Interviewer: The target is an HTH merR-type domain-containing protein from Lactobacillaceae, possibly just one domain of it. Its sequence is: MAYSIGQVAEKTGLSSYTLRYYDKEGLMPFVHRGNGGRREFTENDMDFVDLISCLKETGMSLKEIRDFVKYVNGRQYYFGRTISYV

The starting minibinder is: SEEEEEMQKIFQKALRNLMKLLKVVKKKKKDDDDDDDDDEDEEFMKKLEKVVVKRGLSVKKMKRLIKQFIRLVMARMGDEDEELEEVLDELN

Designer: Every structure and outcome here is computed, with a prediction model standing in for experiments.

Interviewer: The first round makes N17H, K54R, K61R and L72K. What do the original residues touch?

Designer: Asn17, in helix 1, rests on the target's Thr58. Lys54, in helix 2, pairs with its Glu57. In helix 3, Lys61 pairs with the target's Asp50, and Leu72 lies against its Phe48 and Val72.

The modelled interaction gets stronger, so all four edits carry forward. The old contacts survive, while His17 adds a hydrogen bond to the target's Thr58 and Arg61 adds one to its Thr12 backbone. Those bonds may explain the gain, though no edit is isolated.

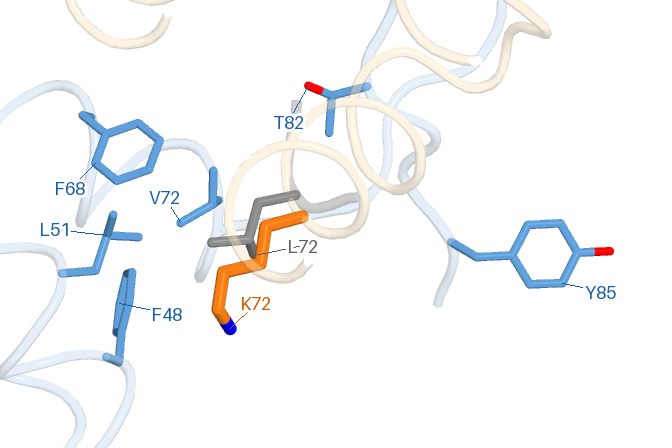
L72K near the target's Phe48 and Val72, with the old side chain gray, the new one orange and target residues blue. The close-ups each come from a single predicted structure, whose polar contacts are dashed; some don't hold up in repeat predictions, and the text doesn't count them.

Interviewer: What about K13F, A14V, H17F and F69I?

Designer: Lys13 touches the target's Met60 and forms a salt bridge with its Glu64. Ala14 sits against the target's Leu55 and Met60, His17 bonds to its Thr58, and Phe69 contacts its Leu51 and Phe68.

Computed binding goes down sharply against the best design so far. The pose shifts: Phe13 has no steady partner, Val14 moves to the target's Phe68, Phe17 to its Leu55, and Ile69 to its Phe48, Phe68 and Val72. Losing two polar anchors while reshaping the hydrophobic face probably unseats the binder.

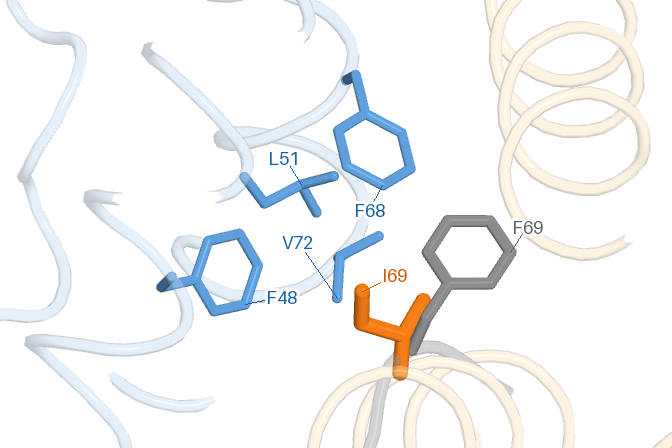
F69I near the target's Phe48, Leu51, Phe68 and Val72, with the old binder laid onto the new pose.

Interviewer: And F69Q alone?

Designer: This replaces the helix 3 ring lying on the target's Leu51 and Phe68. The design underperforms in silico. Gln69 reaches both residues and the target's Phe48, but a polar amide likely suits that oily patch poorly.

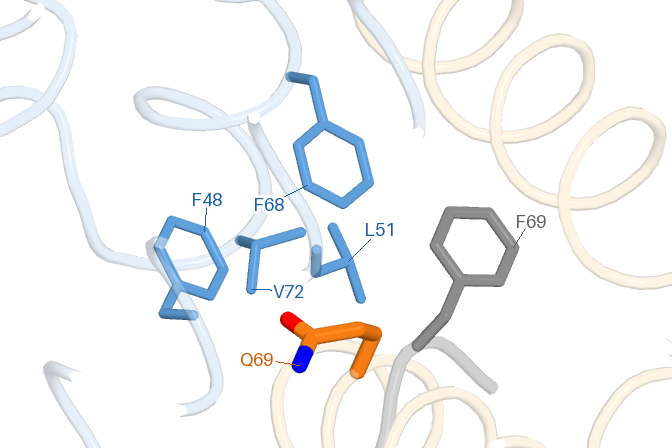
F69Q among the target's Phe48, Leu51, Phe68 and Val72.

Interviewer: How do E4M, L57Y, R61S and R76E fare?

Designer: Glu4 has no steady contact, and Leu57, in a loop, touches the target's Cys54. Arg61 holds the target's Asp50 and Thr12, while Arg76 lies on its Tyr71 and Val72 and bonds to the Tyr71 backbone.

This is expected to be a weaker binder. Met4 grazes the target's Tyr71, Tyr57 stays on its Cys54, and Glu76 trades the backbone bond for a salt bridge with its Arg75. Ser61 loses both partners, plausibly because it is short and uncharged, though the other edits may contribute.

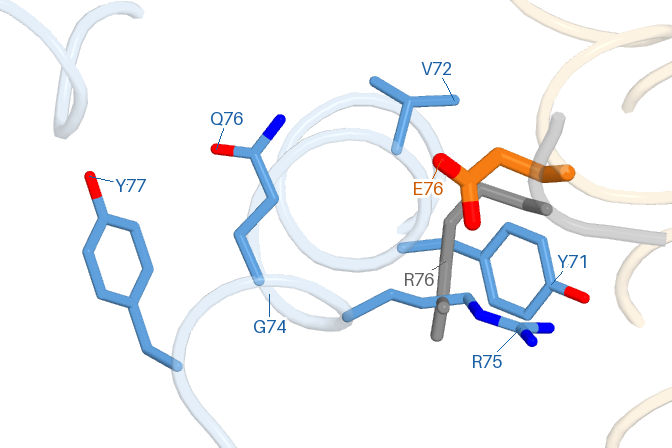
R76E beside the target's Tyr71, Val72 and Arg75.

Interviewer: Next come I10L, A14I, R61Q and R64E.

Designer: Ile10 leans on the target's Glu64, and Ala14 on its Leu55 and Met60. Arg61 and Arg64 form salt bridges with the target's Asp50 and Asp47, respectively.

The result is inferior by the score. Leu10 and Ile14 both add contact with the target's Phe68, but Gln61 and Glu64 on the binder hold nothing steadily. The extra packing apparently cannot repay the loss of positive charge facing two aspartates.

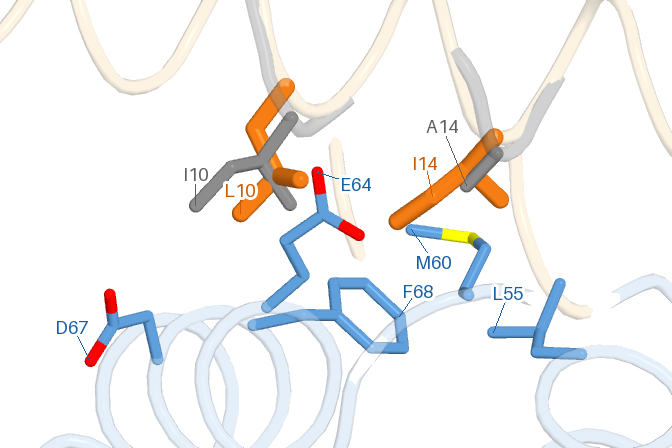
I10L and A14I near the target's Leu55, Met60, Glu64 and Phe68.

Interviewer: What happens with F11V, H17L, L21T and R76N?

Designer: Phe11 covers the target's Phe68 and Tyr71, His17 bonds to its Thr58, Leu21 touches its Cys54 and Thr58, and Arg76 grips its Tyr71 and Val72.

The modelled interaction gets much weaker, and the binder cannot be placed reliably. That leaves no contacts to interpret, although disturbing several anchors at once may be the cause.

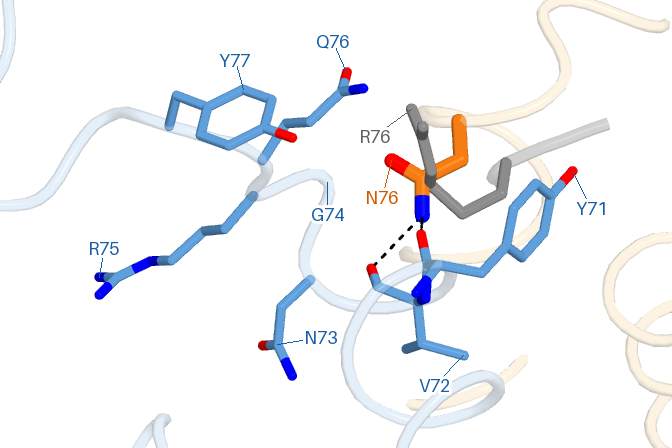
R76N near the target's Tyr71, Val72 and Gln76.

Interviewer: How about E4R, F11K, L18M and R61Y?

Designer: Glu4 is free of the target. Phe11 lies on the target's Phe68 and Tyr71, Leu18 on its Leu51 and Leu55, and Arg61 links its Asp50 and Thr12.

Computed binding falls a long way. Met18 keeps the leucine contacts and Tyr61 hydrogen bonds to the target's Asp50, but neither Arg4 nor Lys11 finds a steady partner. Placing a charge opposite two aromatic rings and removing a salt bridge could both hurt.

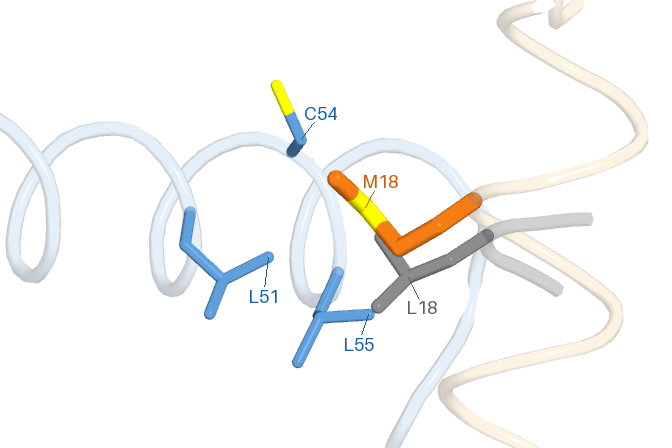
L18M beside the target's Leu51, Cys54 and Leu55.

Interviewer: What does V51I do?

Designer: Val51, in helix 2, rests against the target's Glu57. The score is essentially unchanged, so valine stays. Ile51 also reaches the target's Thr58, but the extra carbon seems to add little.

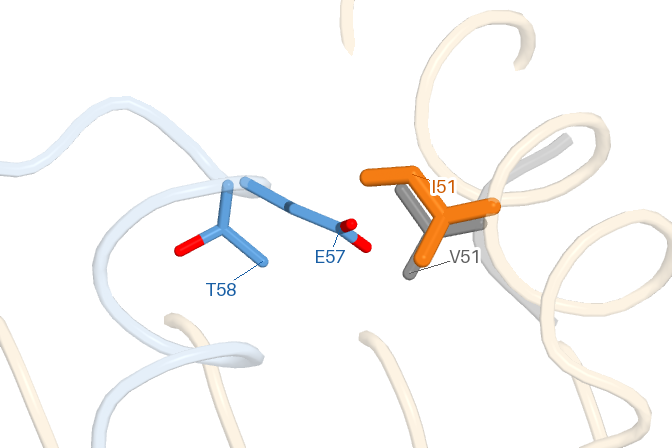
V51I beside the target's Glu57 and Thr58.

Interviewer: And R61Y by itself?

Designer: Arg61 has its salt bridge to the target's Asp50 and its bond to the target's Thr12 backbone. The variant is expected to be a weaker binder. Tyr61 touches and hydrogen bonds to that aspartate, but the charge pairing and backbone bond disappear. The binder's Arg55 also loses its links to the target's Thr12 and Glu57, suggesting that the two arginines support one network. The drop is smaller than in the earlier combination, so the other edits there probably added harm.

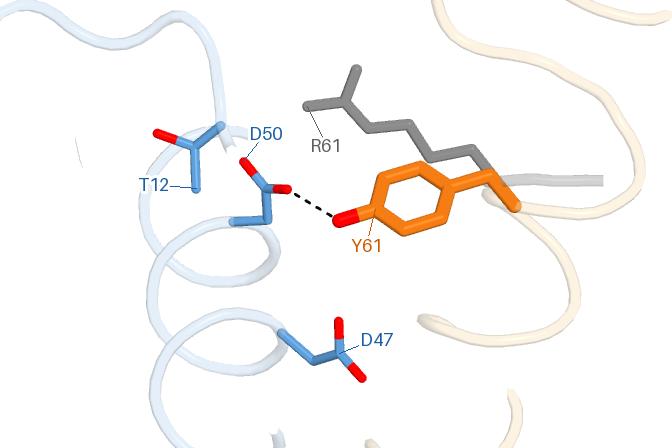
R61Y near the target's Thr12, Asp47 and Asp50.

Interviewer: What of K13Y?

Designer: Lys13 touches the target's Met60 and pairs with its Glu64. With tyrosine, the design underperforms in silico. Only the methionine contact remains, and His17 shifts its bond to the backbone of the target's Thr58. The missing salt bridge is the likely cost.

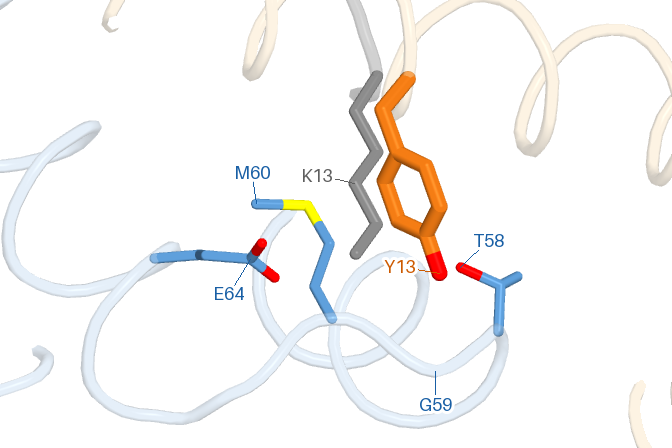
K13Y near the target's Thr58, Met60 and Glu64.

Interviewer: Now take F11I, F44L, Q68L and K72L.

Designer: Phe11 sits on the target's Phe68 and Tyr71, and Phe44, in helix 2, only brushes its Thr58. Gln68 touches the target's Asp47, and Lys72 its Phe48 and Val72.

Computed binding holds about level, and the set is not kept. Ile11 contacts only the target's Tyr71, Leu44 remains marginal, Leu68 adds the target's Leu51, and Leu72 adds its Phe79. Gains and losses may be cancelling.

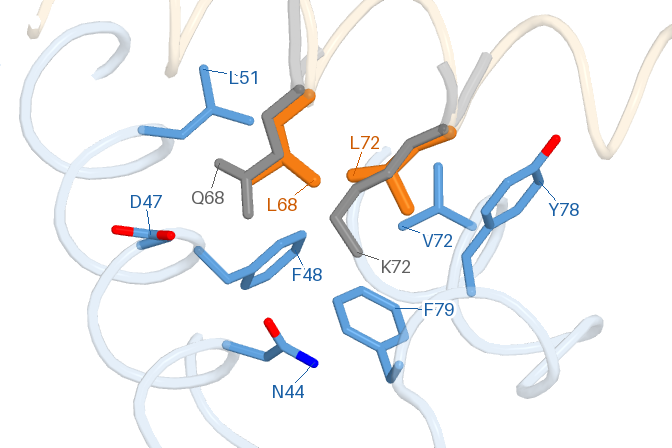
K72L and Q68L near the target's Asp47, Phe48, Leu51, Val72 and Phe79.

Interviewer: What if F11I is made alone?

Designer: It removes the helix 1 ring facing the target's Phe68 and Tyr71. This design outperforms the best design so far in silico and takes its place. Ile11 touches both rings, and the binder's Met7 and Val73 now reach the target's Phe68 too. A smaller hydrophobic side chain may let its neighbours settle closer. The previous round's other edits apparently offset this benefit.

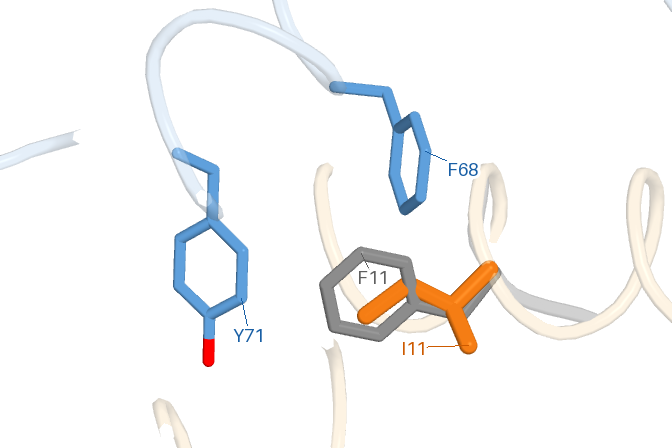
F11I against the target's Phe68 and Tyr71.

Interviewer: Does A75R change anything?

Designer: Ala75, in helix 3, has no steady contact with the target. The modelled interaction stays about the same, so alanine remains. Arg75 on the binder finds no partner either, which probably explains it.

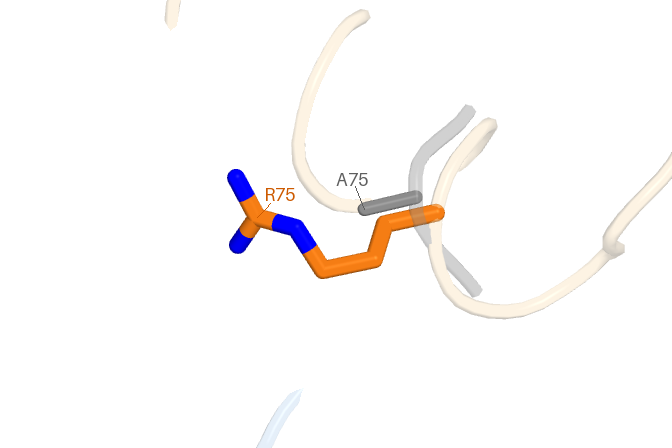
A75R, with no target residue close enough to draw.

Interviewer: And E42P?

Designer: Glu42, in helix 2, also lies clear of the target. The score hardly moves, and the edit is left out. Proline can disrupt a helix, but Pro42 makes no steady target contact and seems tolerated here.

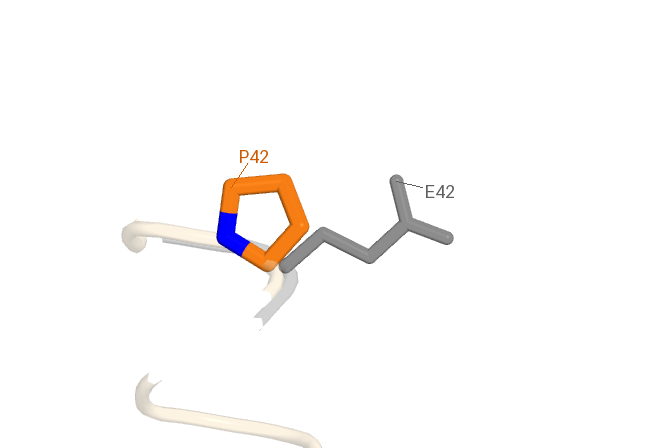
E42P, with no target residue near enough to show.

Interviewer: What comes of K72F?

Designer: Lys72 lies along the target's Phe48 and Val72. Computed binding goes down. Phe72 keeps both and adds the target's Leu51, but the binder's Gln68 loses contact with the target's Asp47. A rigid ring may crowd a spot that accommodates a flexible chain.

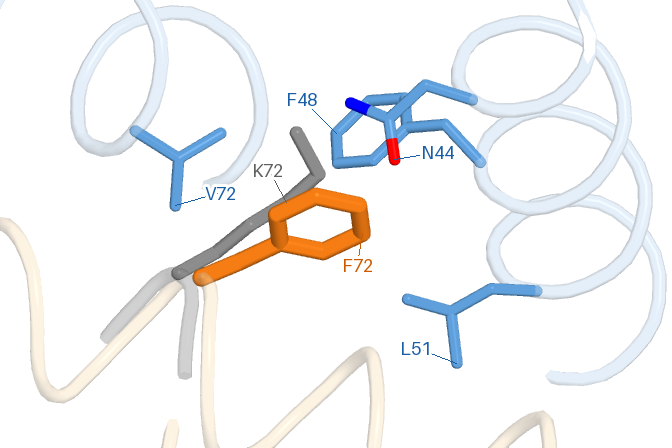
K72F among the target's Asn44, Phe48, Leu51 and Val72.

Interviewer: Consider L18Q, L57N, L65Q and V73T.

Designer: Leu18 contacts the target's Leu51 and Leu55, and Leu57 its Cys54. Leu65 touches the target's Asp50 and Leu51, and Val73 its Phe68.

This is expected to be a far weaker binder, and no dependable pose emerges. All four edits make hydrophobic contacts polar, which probably undermines the interface core and perhaps the binder's own fold.

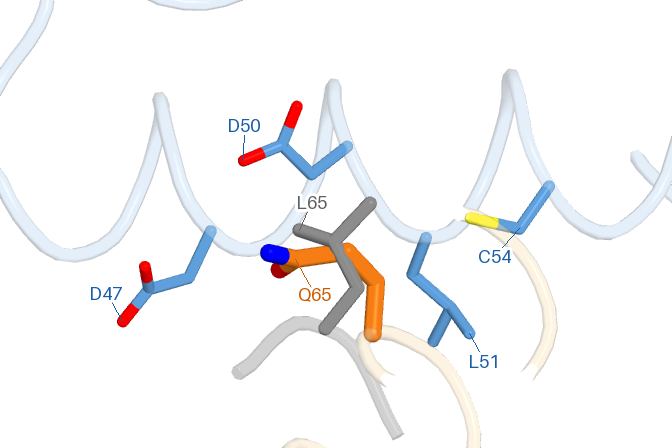
L65Q near the target's Asp47, Asp50, Leu51 and Cys54.

Interviewer: How about K13L, L18F, F44L and K72L?

Designer: Lys13 pairs with the target's Glu64, Leu18 meets its Leu51 and Leu55, Phe44 skims its Thr58, and Lys72 rests on its Phe48 and Val72.

The design is greatly inferior by the score. Leu13 gives up the salt bridge and touches the target's Met60, Phe18 keeps both leucine partners, Leu44 stays peripheral, and Leu72 retains only the target's Phe48. F44L and K72L were tolerated in an earlier combination, so suspicion falls on the lost charge at 13 and the added bulk at 18.

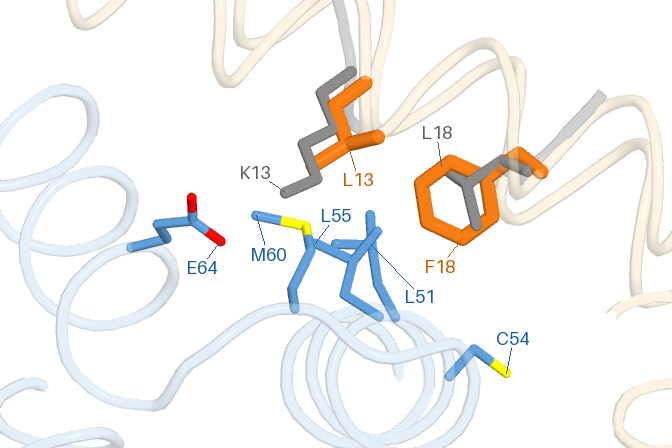
L18F and K13L near the target's Leu51, Leu55, Met60 and Glu64.

Interviewer: Which design is best overall?

Designer: The one carrying F11I, N17H, K54R, K61R and L72K. It is predicted to bind far more strongly than the start, with a confidently modelled interface. Its sequence is: SEEEEEMQKIIQKALRHLMKLLKVVKKKKKDDDDDDDDDEDEEFMKKLEKVVVRRGLSVKRMKRLIKQFIRKVMARMGDEDEELEEVLDELN

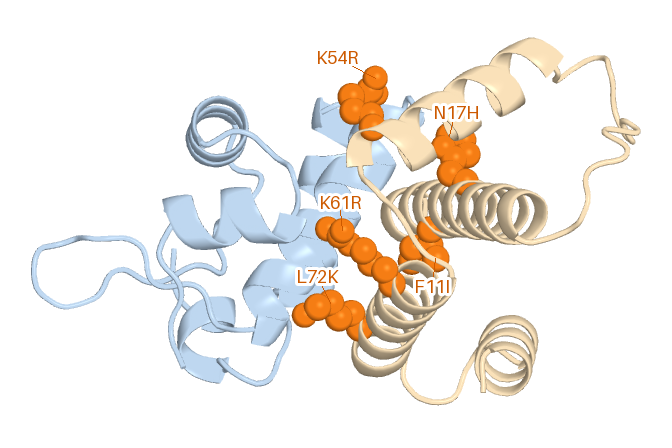
The final complex, with the target pale blue, the binder pale orange and side chains that differ from the start as orange spheres.

Interviewer: What does this target want from a binder?

Designer: The predictions favor a snug hydrophobic core bordered by positive charges. The binder's Met7, Ile11, Ala14, Leu18, Leu65, Phe69 and Val73 cover the target's Leu51, Leu55, Met60, Phe68 and Tyr71. Single edits support isoleucine over phenylalanine at 11, and phenylalanine over glutamine at 69.

Around that core, Lys13 pairs with the target's Glu64, Arg54 and Arg55 with its Glu57, Arg55 and Arg61 with its Asp50, and Arg64 with its Asp47. The charges at 13 and 61 have the most direct support. His17 bonds to the target's Thr58, Arg76 to its Tyr71 backbone, and the flexible Lys72 lies across its Phe48 and Val72.

The predictions argue against making the core polar, trading those salt bridges for more packing, or putting aromatic rings at binder positions 13, 61 or 72. Edits at 42 and 75, away from the interface, make little computed difference.